Researcher: The target is a bacterial protein containing a winged helix-turn-helix domain, and the binder is a 63-residue minibinder.

Target sequence: MPLKKKAPSAVSKSIKAVRPPKPLAAPASASAAAPAPNSKAPWTFLTNHSHVLLLIARDPESRMRDVAQQVGITERAVQRIVDDLQEYGVLSVVKRGRRNTYTVNMRLPLRHPVENRRRVGDLIGMVNG

Starting binder sequence: SEVERLLRRAIDLLERNRGREEAVEGEIGRLIERMFRAIERMEDPVEKRRHAIALLDFAFFYQ

A model of the two together, with the target as the first chain:
């Protein structure tokens, strides 16, 4: 079955315009080469997007070099992830010469309905708090 | 752990229902809420953090 039917349907629209299309179509965890999201180690599908988001949420003046070092990827890869997070609407950036300051939208809903109105910020708070 | 079992169930449910995800969206949402509650009860901050990251990855980024 093609993945097309699951992603762009009414669910994407019901999440509002701040939820861009899935830019993670081929992250290391979601590629066809890693269809084993049910691998023997259940923690193996942590995406770099989650890691980058959490680091930036902890330090809104993060430097891309430092984020890249902590995540273990290149600065170019971090920049692509930051661009994706901005497209998702979860991250905003203000540039001031040599500085970037980030703002995380803690109020974005999760991708699946949750009766208690859980938001991205609820998970970030559990991790960083 | 309970969170690991719930996460595996949620992933399996989504994968087995590709093409008709709407039919299982409510159950996936309930599994996510159970994972939230289980993580909130965890006493070990290292384990709480690991599970919260996994839940964030599934509930926001996984496709």

What is the site like?

Modeller: It is a largely hydrophobic surface formed by target helices carrying Leu53, Leu54, Leu85, Leu123 and Met126, bordered by a loop running from Leu108 to Arg118. The binder meets it mainly with its second and third helices and its tail. All structures and outcomes here are computed, and none is measured.

Researcher: What does the binder mutation A52R do?

Modeller: The modelled interaction gets much weaker. Ala52, in the third helix, only grazes target Leu123, Met126 and Val127, and with arginine no reliable binding arrangement emerges. A long, charged side chain probably fits poorly against that nonpolar patch.

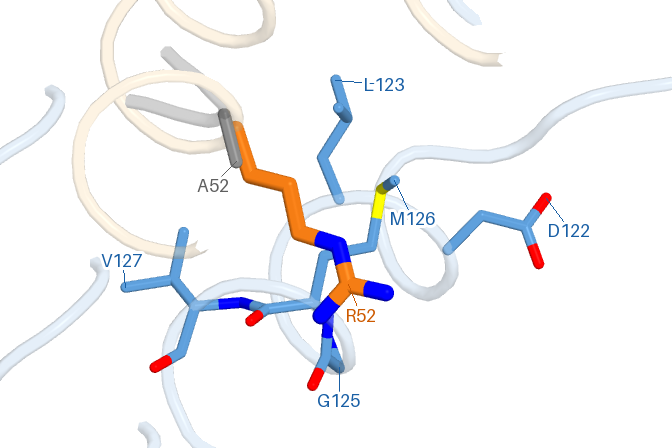
A52R is overlaid on the earlier pose near target Leu123, Met126 and Val127, with the old side chain gray, the new one orange and target residues blue. Dashes in these pictures mark polar contacts in a single prediction; the description keeps to bonds found in a majority of the models.

Researcher: And F58R, in the same helix?

Modeller: It greatly weakens the modelled interaction. Phe58 merely brushes target His112, yet the mutant cannot be placed with confidence. So light a contact doesn't explain the loss, though the ring may support the binder's own fold.

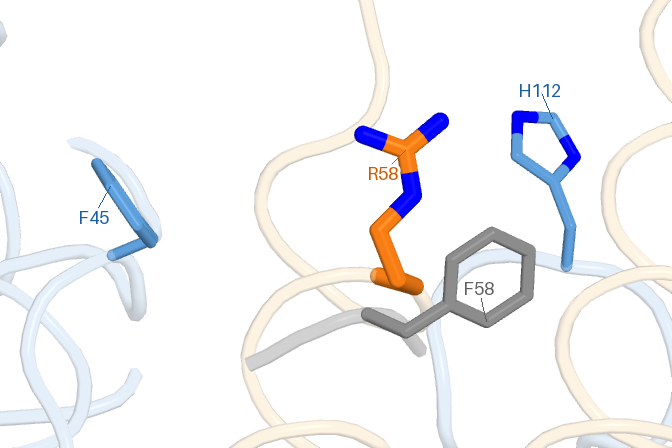
F58R is shown with target Phe45 and His112.

Researcher: How does I28Y fare?

Modeller: The modelled interaction is essentially unchanged, so Ile28 stays. Both side chains rest against target His112 from the second helix. The binder repositions, with its Glu25 reaching target Val114 and its Ile32 leaving His112. There seems to be room for a ring, but no benefit.

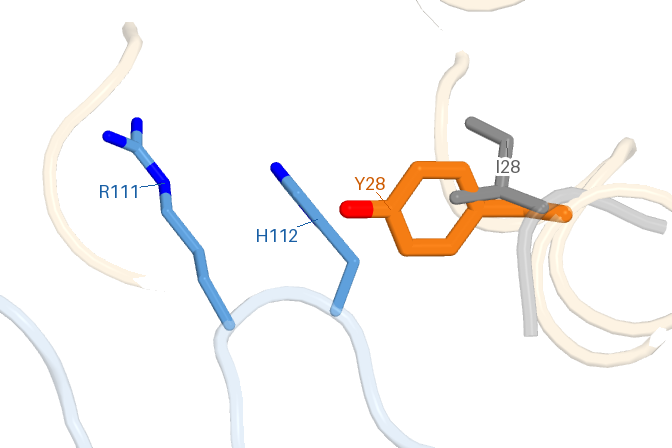
I28Y is shown by target Arg111 and His112, with the old binder overlaid on the new pose.

Researcher: What about D57L?

Modeller: The modelled interaction becomes far weaker. Asp57, in the third helix, hydrogen-bonds to target Thr47 and Ser50. Leucine is similar in size but cannot make those bonds, which may be why the mutant has no dependable pose.

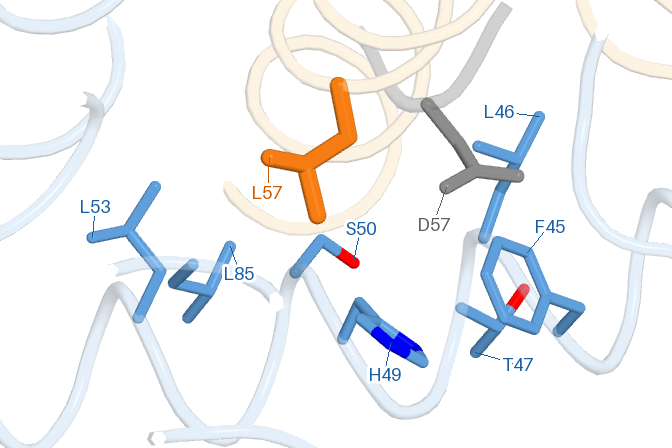
D57L is shown among target residues including Leu46, Thr47 and Ser50.

Researcher: Does E33L change anything?

Modeller: Yes, it makes the modelled interaction much weaker. From the second helix, Glu33 hydrogen-bonds to target Asn116 and forms a salt bridge with target Arg118. With leucine, the binder's placement is uncertain. This polar edge appears to need a polar partner.

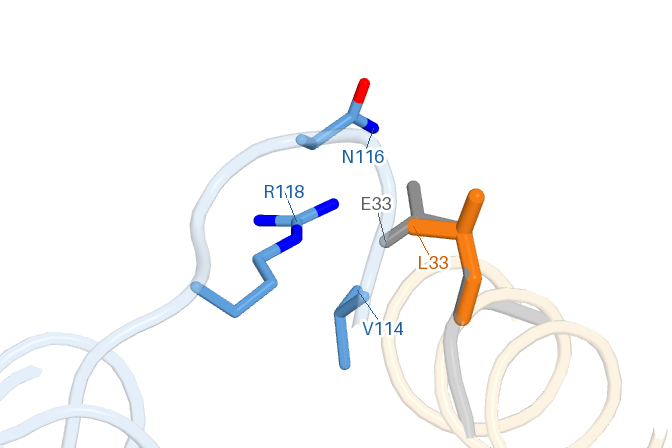
E33L is overlaid on the earlier pose beside target Val114, Asn116 and Arg118.

Researcher: What happens with L55S?

Modeller: The modelled interaction gets weaker. The binder's Leu55, in the third helix, lies against target Leu123, while the serine mutant finds no convincing position. A small hydroxyl side chain presumably leaves that hydrophobic surface poorly covered.

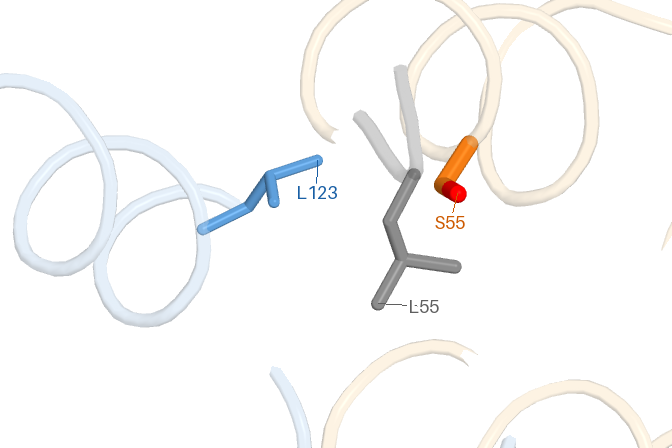
L55S is shown next to target Leu123.

Researcher: And G29I?

Modeller: This weakens the modelled interaction. Gly29, in the second helix, just skims target Pro113 and Val114, and isoleucine leaves the pose unresolved. The helix may pass too near the loop to admit a branched side chain.

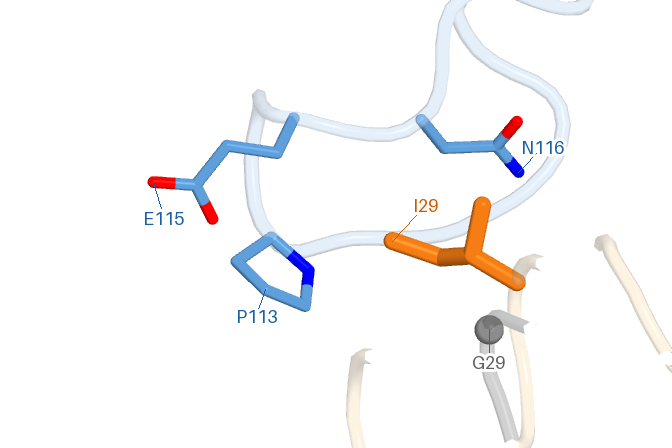
G29I is shown near target Pro113, Glu115 and Asn116.

Researcher: What does L56F+Q63E do?

Modeller: The pair gives a weaker modelled interaction, and the binder moves. Leu56, in the third helix, meets target Leu54 and Leu123. Phenylalanine keeps Leu123 but trades Leu54 for Ser50, Leu53 and Val120. At the tail, Gln63 hydrogen-bonds to target Arg111, whereas glutamate hardly reaches it despite the opposite charge. Either mutation could be responsible.

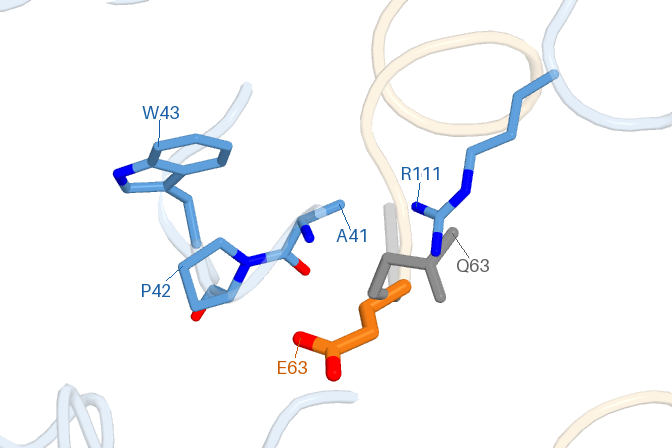
Q63E is shown near target Trp43 and Arg111, with the old binder overlaid on the new pose.

Researcher: How about A59Q?

Modeller: The modelled interaction holds about level, so alanine stays. Ala59, late in the third helix, touches target Leu110 and shares a backbone hydrogen bond with Arg111. Glutamine retains Leu110 and hydrogen-bonds to Tyr88 and the backbone of Pro109 and Arg111. As the binder resettles, its Phe60 gains contacts while its Phe61 loses target Ser50 and Leu85, so gains and losses may cancel.

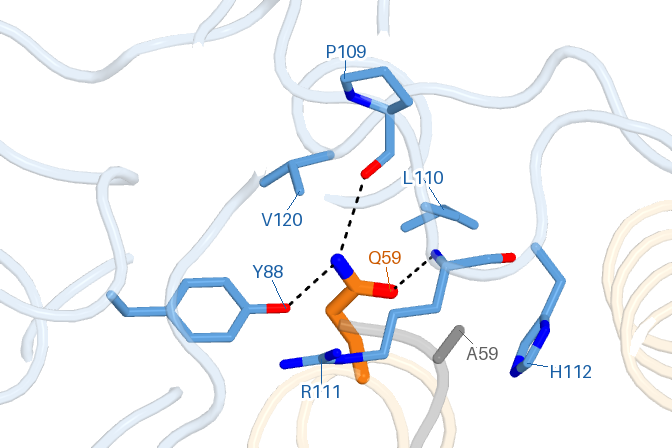
A59Q is shown with target Tyr88, Pro109, Leu110 and Arg111.

Researcher: What does A52G give?

Modeller: A stronger modelled interaction, making this mutant the current lead. Glycine only grazes target Met126 and Val127, and no longer Leu123. The binder shifts and actually gives up contacts, including its Glu40 salt bridge to target Arg118 and its Asp57 hydrogen bond to Thr47. The contacts don't explain the gain, but together with the arginine result it suggests that space here is tight.

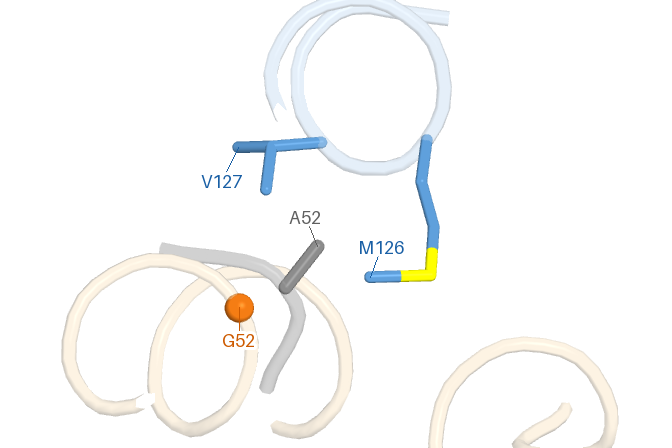
A52G is shown beside target Met126 and Val127.

Researcher: With that carried forward, what about A59G?

Modeller: The modelled interaction is weaker than the current lead's. Alanine's contact with target Leu110 and backbone bond to Arg111 fade to a light touch. The binder moves, and its Gln63 also loses its bond to Arg111. Since glutamine was tolerated, some side chain seems needed, whether to cover Leu110 or to steady the helix.

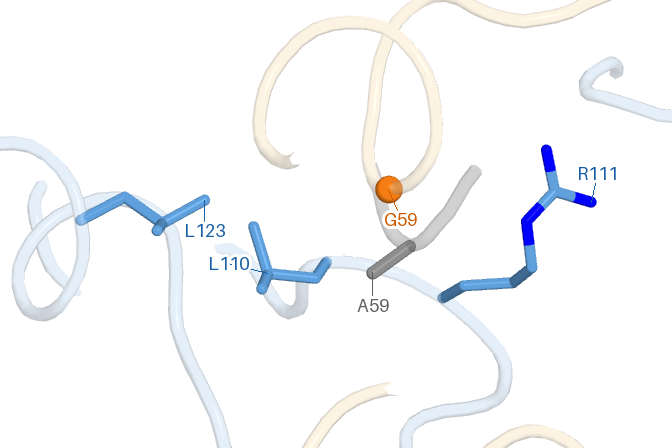
A59G is shown with target Leu110, Arg111 and Leu123.

Researcher: And K48W?

Modeller: It makes the modelled interaction weaker. Lys48, in the third helix, scarcely meets target Met126, while tryptophan leans on it. The binder repositions, regaining the Glu40 salt bridge but losing the hydrogen bond from its Asp57 to the backbone of target Thr47. That loss might outweigh the added hydrophobic contact.

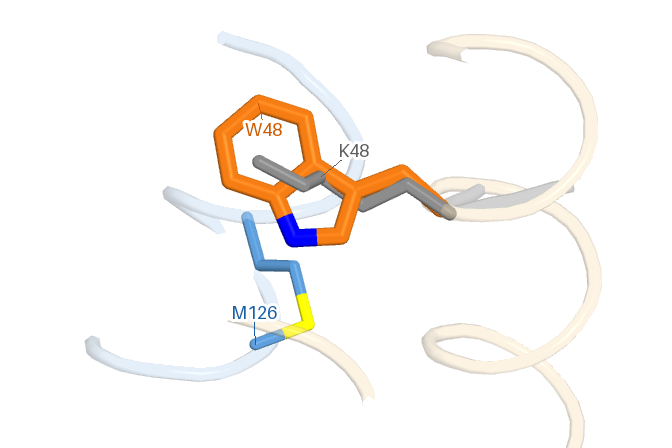
K48W is shown by target Met126, with the old binder overlaid on the new pose.

Researcher: How does F36L do?

Modeller: The modelled interaction weakens sharply. Phe36, in the second helix, spans target Arg118, Asp122, Leu123 and Met126, but leucine reaches only Arg118 and Leu123. The binder's Ile39 loses Met126 too, and the contacts of its Asp57 rearrange. The broad ring probably fills space that leucine cannot.

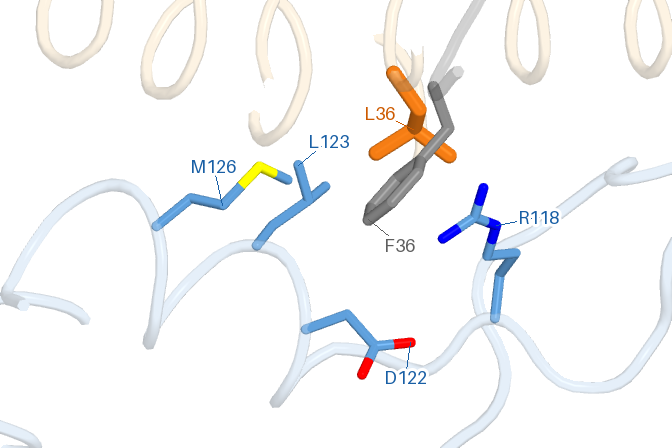
F36L is shown with target Arg118, Asp122, Leu123 and Met126.

Researcher: What about H51L on the binder?

Modeller: The modelled interaction gets stronger, and the current lead now carries A52G+H51L. Neither the previous lead's histidine nor the new leucine makes lasting contact with the target. Elsewhere, binder Glu25 gains a hydrogen bond to target His112 while binder Gln63 loses its bond to Arg111. That exchange offers no clear explanation, though leucine favors helices and might stabilize the third one.

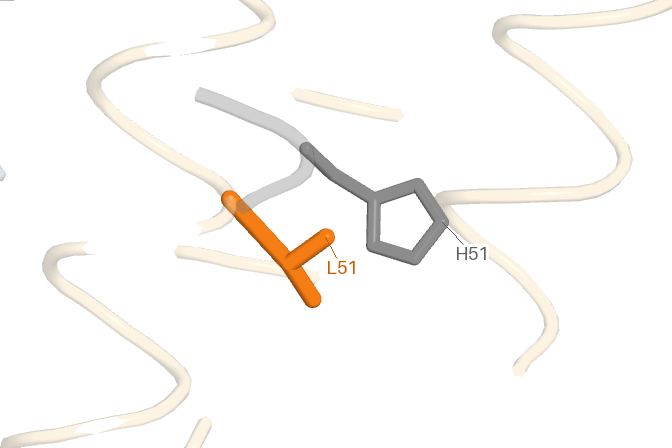
H51L is shown with no target residue close enough to draw.

Researcher: What comes of E25D+Y62P?

Modeller: Together they strengthen the modelled interaction, and both join the current lead. In the second helix, the shorter Asp25 keeps glutamate's hydrogen bond to target His112 and adds contact with Pro113. In the tail, Tyr62 made a backbone hydrogen bond to target Arg111, whereas proline nestles against target Leu24 and Tyr88. Proline may also stiffen the tail, but neither mutation can be credited alone.

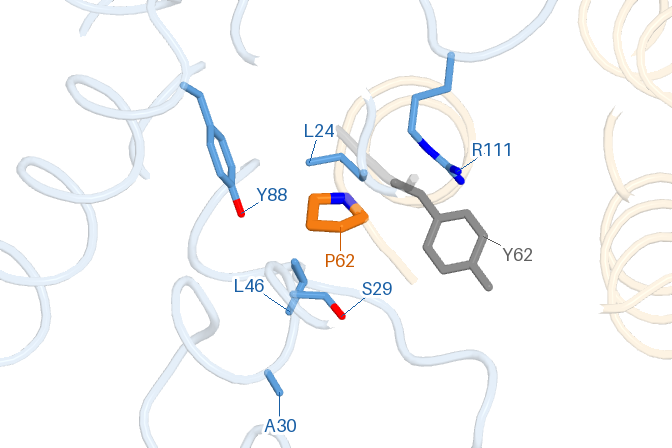
Y62P is shown among target residues including Leu24, Tyr88 and Arg111.

Researcher: And I28D on that background?

Modeller: The modelled interaction turns far weaker. Ile28 rests against target His112, and aspartate yields no trustworthy pose. Tyrosine was tolerated earlier, so the position probably needs a sizeable nonpolar surface, which a short, charged side chain lacks.

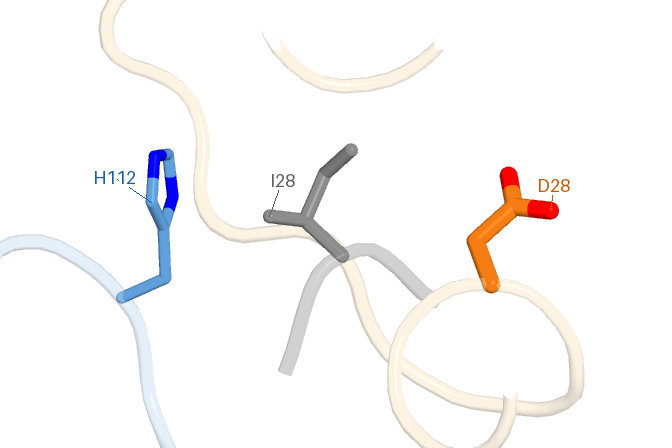
I28D is overlaid on the earlier pose beside target His112.

Researcher: What does F61Y do?

Modeller: It weakens the modelled interaction greatly. Phe61, in the tail, sits among target Leu46, His49, Ser50, Leu53 and Leu85. Tyrosine leaves that pocket for target Pro23, although the backbone bond to Arg111 remains. The binder moves, and its Ile32 loses target His112 and Val114. The pocket likely has no room or partner for a hydroxyl.

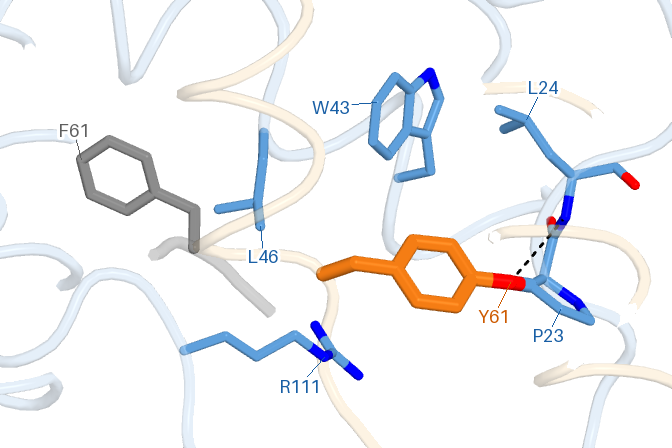
F61Y is shown near target Pro23, Leu46 and Arg111, with the old binder overlaid on the new pose.

Researcher: How about F36I?

Modeller: The modelled interaction gets weaker. Isoleucine keeps phenylalanine's contacts with target Arg118, Leu123 and Met126 but misses Asp122, and binder Ala59 loses target Leu110. Retaining Met126 may be why the drop is milder than with leucine, although the two were compared with different leads.

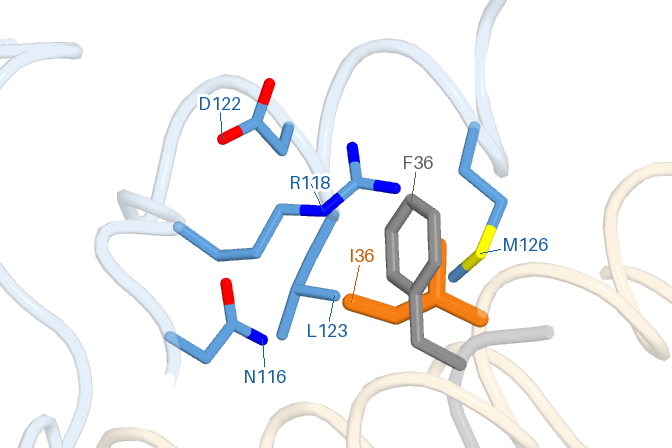
F36I is shown with target Arg118, Asp122, Leu123 and Met126.

Researcher: And F60Y?

Modeller: The modelled interaction is much weaker. Phe60, at the end of the third helix, fits among target Val90, Leu108, Leu110 and Val120. Tyrosine loses Leu110, and neighboring binder Phe61 loses target Leu53. A new hydrogen bond from binder Arg49 to target His51 doesn't compensate. Burying a hydroxyl in this nonpolar pocket is probably costly.

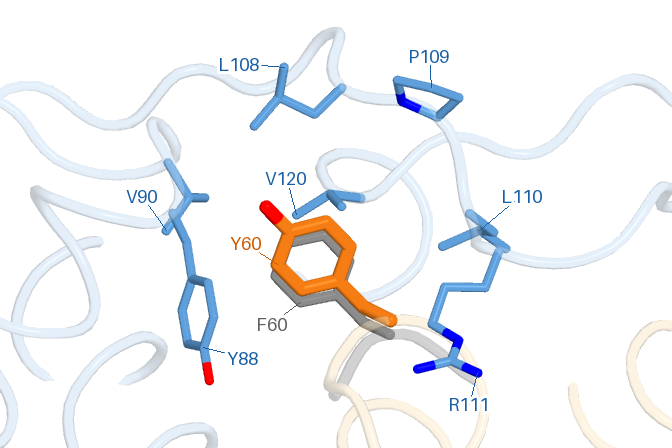
F60Y is shown with target Val90, Leu108, Leu110 and Val120.

Researcher: Which design is best overall?

Modeller: The one carrying E25D+H51L+A52G+Y62P. Its modelled interaction is far stronger than the starting design's, and its interface is predicted with confidence.

Final binder sequence: SEVERLLRRAIDLLERNRGREEAVDGEIGRLIERMFRAIERMEDPVEKRRLGIALLDFAFFPQ

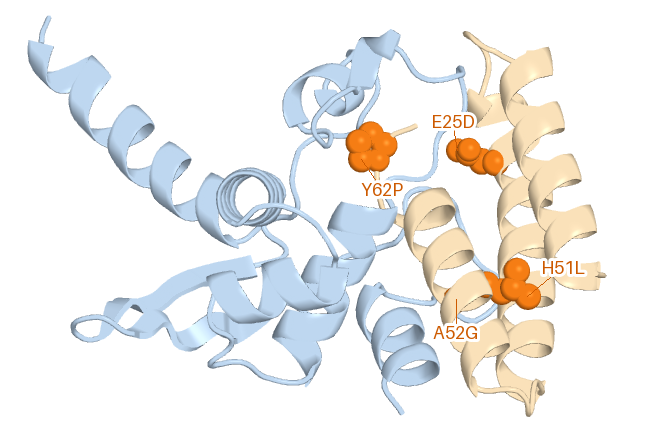
The final complex is shown with the target pale blue, the binder pale orange and side chains that differ from the start as orange spheres.

Researcher: So what does this target want from a binder?

Modeller: The predictions favor phenylalanine at binder positions 36, 60 and 61, covering the patch around target Leu123 and Met126 and filling the pockets by target Leu110 and Leu53. Around these, they favor leucine at 55, nonpolar bulk at 28, and keeping Phe58. The polar anchors are binder Asp57, facing target Thr47 and Ser50, and binder Glu33, facing target Asn116 and Arg118.

They also favor glycine at binder positions 29 and 52, alanine or glutamine at 59, leucine at 51, and Asp25 with Pro62 as a pair. They argue against hydroxyls on the rings at 60 and 61, smaller aliphatic side chains at 36, leucine in place of either acidic anchor, aspartate at 28, glycine at 59, and extra bulk at 29, 48 or 52. Added contacts alone do not guarantee stronger predicted binding.